The starting design is a 115-residue nanobody modelled against the sublancin immunity protein SunI-like PH domain-containing protein from Paenibacillus.

Starting design: QLQLVESGGGLVQAGGSMRLSCAASRNIGYSLMGWHRQAPGKQRELVAKILAEYTAYADSVKGRFTISRDNTKNTVYLQMNSLKVEDTAVYYCAAYIGKEKERYWGQGTQVTVSS

Target, possibly a single domain of the protein: MLGITVARKGDQLVIRWQLTKVEIPLEQIVSVIEDATYAGEIKDAIRIGLPQGTTDRIVIRTKDAAYLLFTTNAQSILTNINQYRDEYFKASS

Computed backbone of the complex, before any changes:
């Protein structure tokens, strides 16, 4: 069973986990951070993945929502998302 | 439809400061916003742009100009410090709404820097 994966489709960030697919417009992403604190849950976040058996937490904030990703591969996922955001920003004028 | 209205332009002495404002007619969130300028006889050029926490500046203004936004007011700002005569231009606000794939322009505000 594969963990969370991310990809870019046009101007969208696509997040997949099992049968779940979430598409987030790159323009709506406000921040992407790794939650390193073991801190409590972010209220009302859209959860992707399961906390059991995962070590890493990524918070994606958008204009309207927060997404909490449960993963063991946060560094790769963060790198890819930030690359998509950088490419979108550089191509936008 | 989106309307962008620039304000804050005028006459200023070289070395002075000025802040431009651009108010959007509706909430556009953290969409790409930017400032361009066009001096007489020249092509319009990008001055600064902002997308969420990302900012970028033309080399000619880096260190002197700062773009910022206040989403509670649907407004983007351009703080211009250490102004030079070559900064004289009409300054235009622009927005790109990726969901709509549309680019919008304001009518412009004149900035004149006198020596």

Residues are numbered sequentially along each chain, not by an antibody scheme. The binder's CDR2 lies against a helix near the target's C-terminus. Its K49, L51, Y54 and A56, with L32 from CDR1, surround target F89, while binder E53 forms a salt bridge with target R85. In CDR3, the backbone of G98 and K99 hydrogen-bonds to target E27, and binder R103 reaches the backbone of target S93. Binding has not been measured, and all structures and outcomes here are computed predictions.

The first variant, T55V with G98K, likely disfavors complex formation. Binder T55 only grazes target F89, whereas G98 gives a backbone hydrogen bond to target E27. The variant cannot be placed reliably on the target. Lysine may disturb a loop shape that glycine allows, but the two changes cannot be separated. The starting design stays.

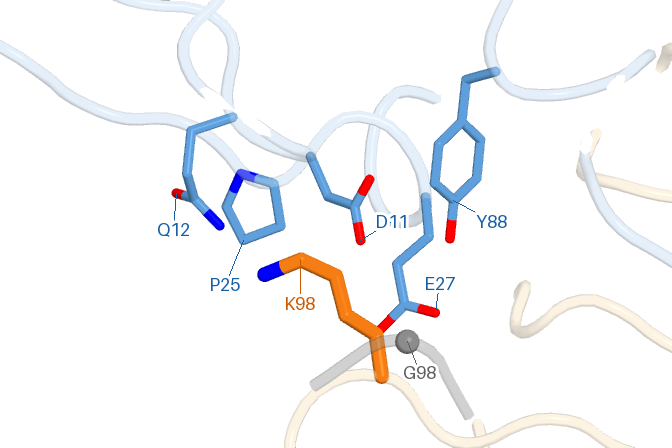
G98K near target D11, E27 and Y88, with the old side chain gray, the new one orange and target residues blue. Each close-up shows one of several predicted models, with close polar atoms joined by dashes; the text follows the consensus of the predictions, so the two can differ.

S31Y is predicted to make the binder less sticky toward the target. The small CDR1 serine sits just within reach of target E27, and with tyrosine there no dependable binding arrangement emerges. The long phenolic side chain may fit poorly at this edge, and the change is dropped.

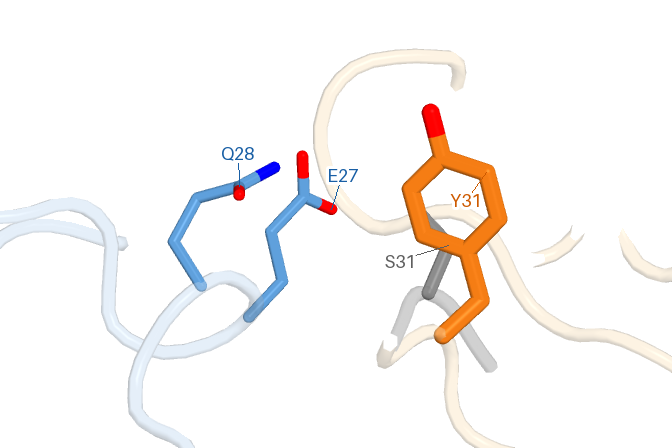
S31Y beside target E27 and Q28.

When K49E is applied, contact with the target should weaken. Binder K49 lies against target F89 and hydrogen-bonds to the backbone of target F89 and S92. The variant's placement is uncertain, but glutamate cannot donate hydrogen bonds to backbone carbonyls as lysine does, which plausibly explains the loss. K49 stays.

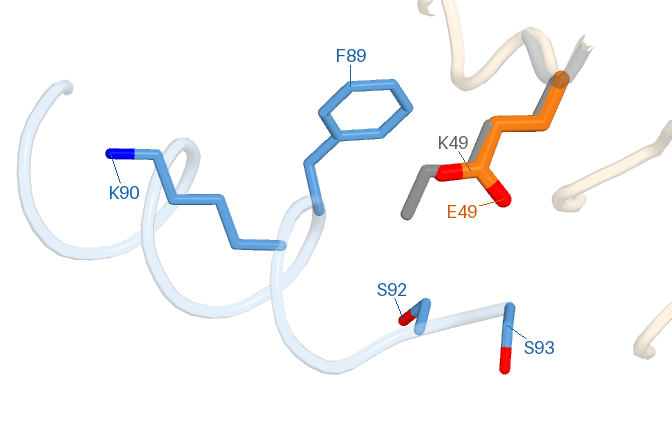
K49E, laid onto the earlier design's pose, with target F89, K90, S92 and S93.

R103Y likely leaves complex formation about the same. Tyrosine keeps this CDR3 position's hydrogen bond to the backbone of target S93 and also rests against that residue, so the positive charge seems dispensable. Elsewhere, binder L51 gains contact with target E27 and binder Y54 loses it with target D86. The change is not kept.

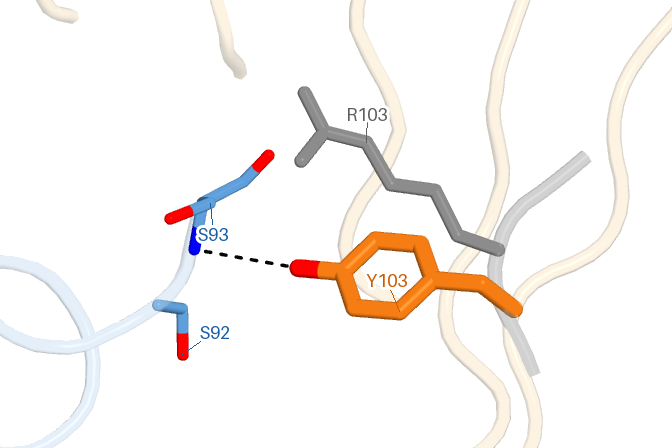
R103Y beside target S92 and S93.

Together, I50L, Y54H and A56R are expected to render the binder less sticky. In CDR2, Y54 covers target R85, D86 and F89, A56 meets the same phenylalanine, and I50 brushes it. The variant has no trustworthy pose. A smaller ring at 54 or a charge at 56 could spoil the packing, and the starting design remains the best design so far.

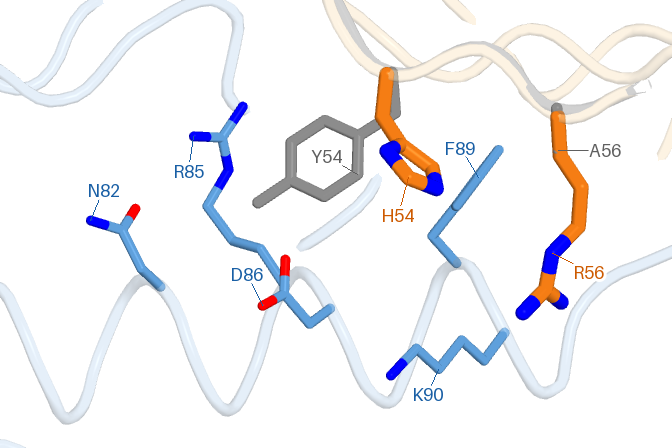
Y54H and A56R, laid onto the earlier design's pose, with target R85, D86 and F89.

With L32I, contact with the target should strengthen. Leucine touches target F89, S92 and S93, while isoleucine trades the last of these for target Y88. Branching closer to the backbone may seat this hydrophobic side chain better against the two aromatic rings. Binder S31 also gains a hydrogen bond to target E27, which binder L51 now touches. L32I is carried forward.

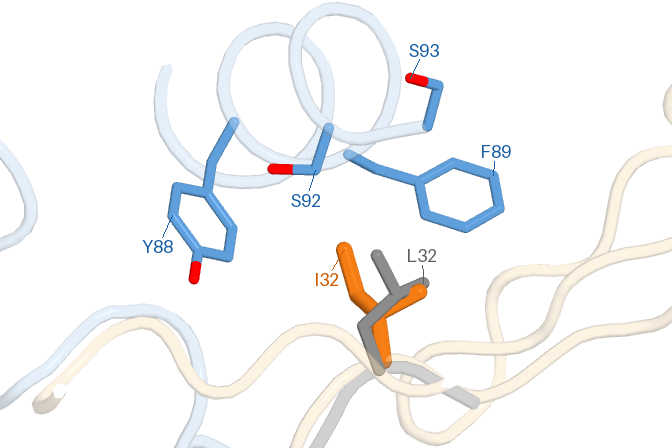
L32I among target Y88, F89, S92 and S93.

Adding T55I and K99S likely favors complex formation. Binder position 55 still only skims target F89, and position 99 keeps its backbone hydrogen bond to target E27, which needs no lysine side chain. Binder I32 loses contact with target S92. These contacts do not explain the gain. Both changes are kept.

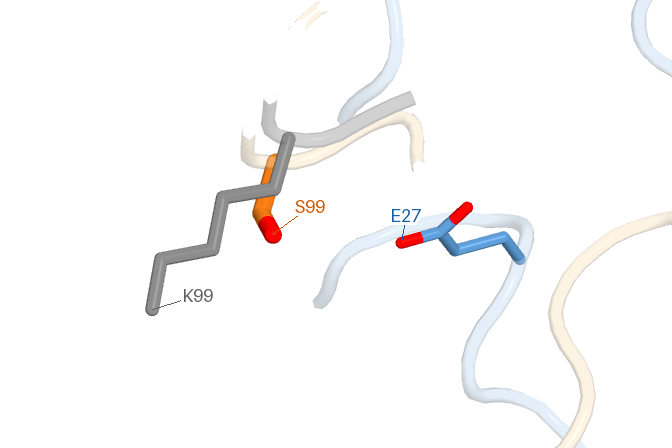
K99S beside target E27.

S31H, Y54R and Y96F together are predicted to make the binder stickier. Binder H31 hydrogen-bonds to target E27, which serine only brushes in the preceding design. Binder R54 retains the packing against target R85 and F89 and forms a salt bridge with target D86, though it gives up a hydrogen bond to the backbone of target N82 and sits near the like charge of R85. Binder F96, like the tyrosine, lightly touches target E27, Y88 and S92, and binder K49 adds a bond to the backbone of target K90. The new polar contacts may outweigh the repulsion, but no change can be credited alone. All three enter the best design so far.

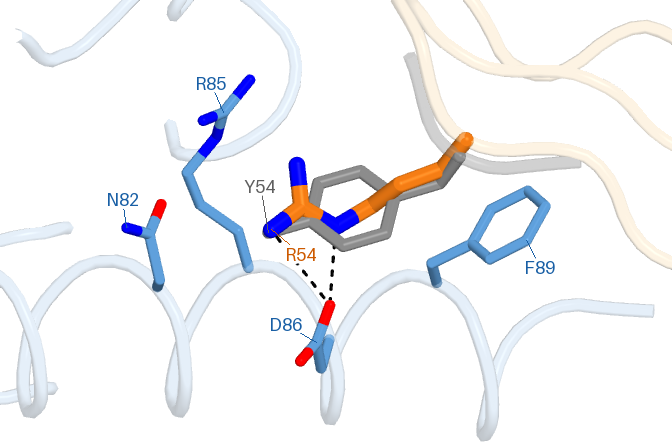
Y54R with target N82, R85, D86 and F89.

When L51S, I97R and G98K are applied, contact should weaken sharply. Binder L51 lies against target E27, Y88 and F89, and serine is probably too small and polar to replace it. The other changes put long, charged side chains where CDR3 meets target E27. No reliable pose is available to apportion the loss, and the variant is discarded.

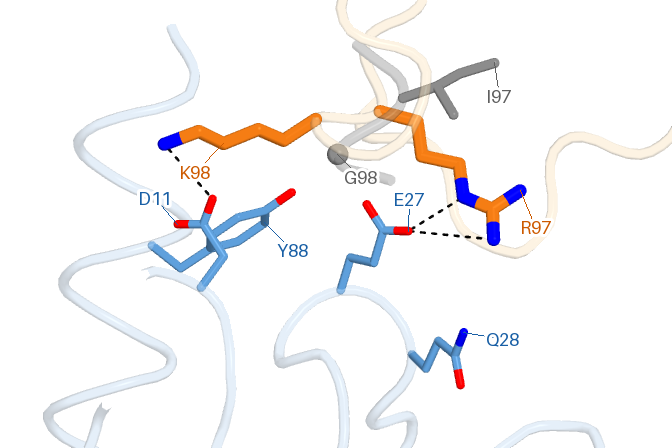
G98K and I97R near target D11, E27, Q28 and Y88.

The combination of R54N, A56V and G98I likely disfavors complex formation strongly, and its placement is unresolved. Asparagine cannot reproduce the salt bridge to target D86, valine adds a branch beside target F89, and isoleucine may restrict the backbone that bonds to target E27. Any of these could contribute, and none is kept.

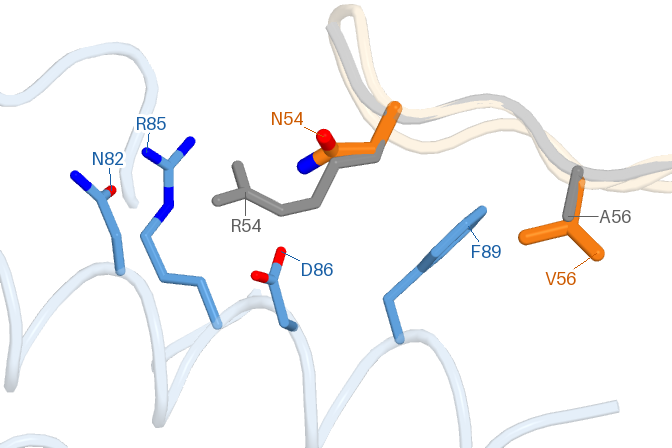
R54N and A56V, laid onto the earlier design's pose, with target N82, R85, D86 and F89.

K49I, I50V and I97V are expected to leave the binder far less sticky, with no clear way of sitting on the target. Binder I50 and I97 make only glancing contact with target F89 and E27, respectively. The likelier cause is losing the lysine's bonds to the backbone of target F89, K90 and S92, in line with K49E. The variant is set aside.

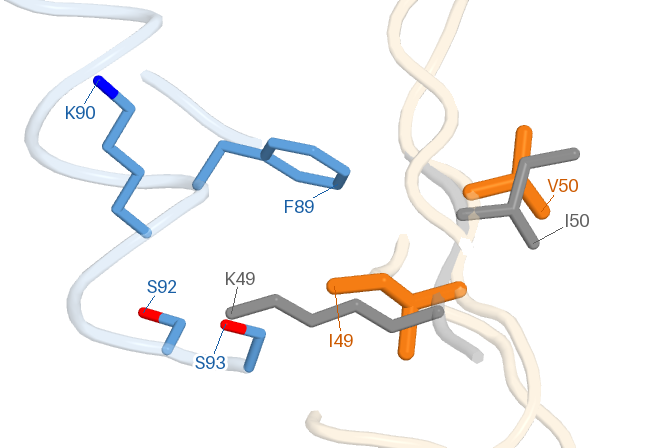
K49I and I50V with target F89, K90, S92 and S93.

With Y30T, I32V and R54N, contact should weaken greatly. Each shortens a binder side chain at the interface: Y30 rests on target V30 and K63, I32 on target Y88, F89 and S92, and R54 pairs with target D86. Lost reach and charge are plausible causes, although the new contacts cannot be determined. The best design so far stands.

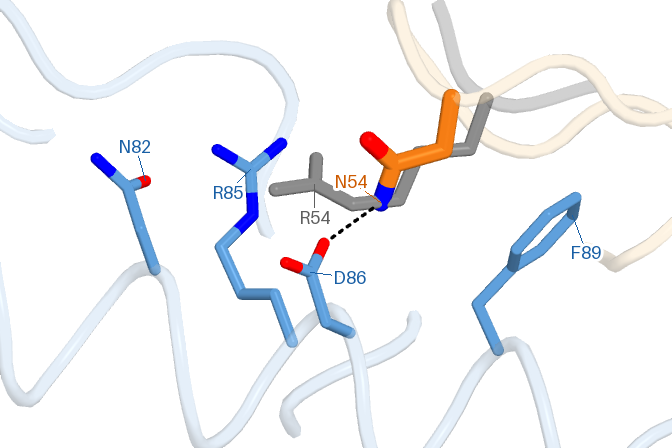
R54N beside target N82, R85, D86 and F89.

A56L likely has little effect on complex formation. Leucine meets target F89 as alanine does, so there seems to be room here but little reward for filling it. Binder K49 exchanges its bond to the backbone of target S92 for contact with target S93, and binder R54 gains a hydrogen bond to target N82. Alanine stays.

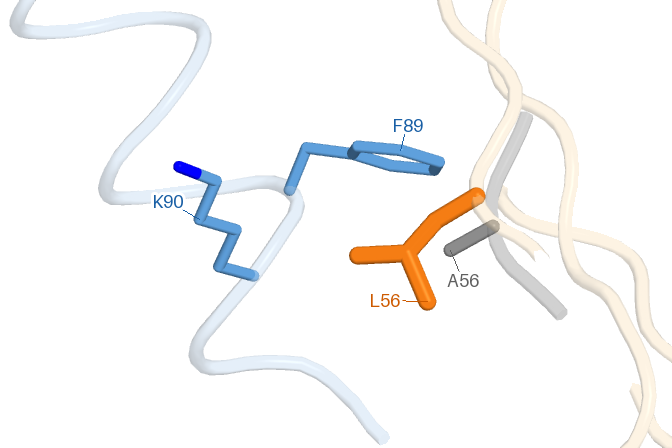
A56L beside target F89 and K90.

I50T, L51F and E53Y are predicted to render the binder much less sticky. Binder position 50 remains at the fringe of target F89. Binder F51 keeps target E27 and F89 but loses Y88, while Y53 forfeits the salt bridge to target R85 and finds no lasting partner. The bond from binder H31 to target E27 also disappears. These losses probably add up, and the changes are dropped.

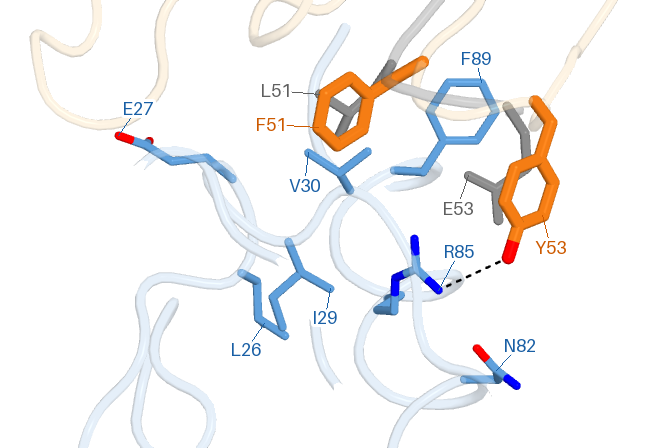
L51F and E53Y with target E27, V30, R85 and F89.

When I50P, I55H and G98S are applied, contact should weaken markedly. Binder I50 and I55 hardly reach target F89, but proline could distort the strand next to binder K49. Serine may also alter the CDR3 backbone facing target E27. Without a dependable pose both ideas remain tentative, and nothing is carried forward.

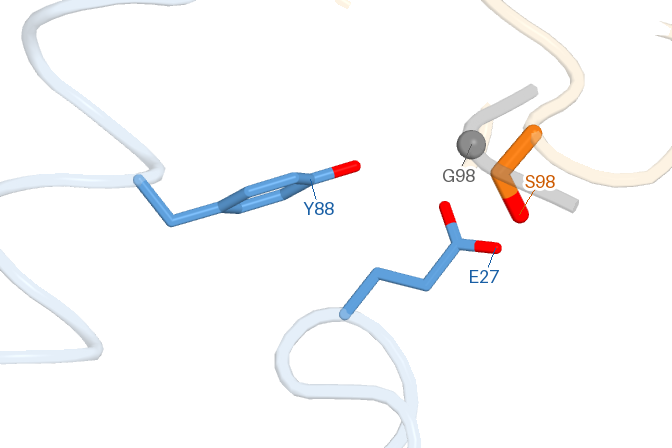
G98S, laid onto the earlier design's pose, with target E27 and Y88.

E53D, I97V and E102R together likely favor complex formation. Binder D53 keeps the salt bridge to target R85 with a shorter side chain, and neighboring R54 gains a hydrogen bond to target N82. Binder V97 still only grazes target E27, and position 102 has no persistent target contact before or after. CDR2 may sit better against the helix, but the individual effects are unknown. All three are kept.

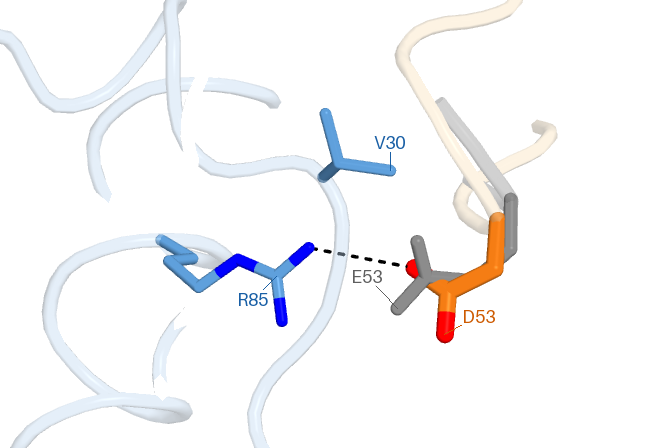
E53D with target V30 and R85.

This variant is the best overall, carrying S31H, L32I, E53D, Y54R, T55I, Y96F, I97V, K99S and E102R. It is predicted to bind far better than the starting design, with moderate confidence in the modelled interface.

Final design: QLQLVESGGGLVQAGGSMRLSCAASRNIGYHIMGWHRQAPGKQRELVAKILADRIAYADSVKGRFTISRDNTKNTVYLQMNSLKVEDTAVYYCAAFVGSEKRRYWGQGTQVTVSS

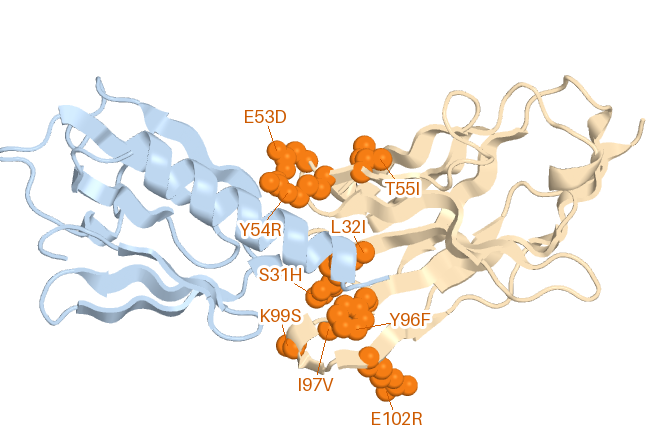
The whole final complex, with the target pale blue, the binder pale orange and side chains that differ from the start as orange spheres.

The predictions favor a binder that covers target Y88 and F89 with aliphatic side chains and surrounds them with polar contacts. Binder I32 and L51 form that center, with isoleucine at 32 the only gain shown by a single change, and alanine or leucine serves at 56. Along the helix, they favor lysine at 49 to bond to the target backbone, an acidic residue at 53 for target R85, and arginine at 54 for target D86 and N82. Target E27 is held by binder H31 and the backbone of G98 and S99. At the edges, binder Y30 meets target V30 and K63, binder F96 meets target S92, binder K101 pairs with target D11, and either arginine or tyrosine at 103 reaches target S93.

The clearest things to avoid are glutamate at binder position 49 and tyrosine at 31, each unfavorable alone. The predictions also go against every variant that replaces binder I50, L51 or G98, shortens Y30 and I32, removes the acid at 53, or puts histidine or asparagine at 54, though those changes appear only in combinations.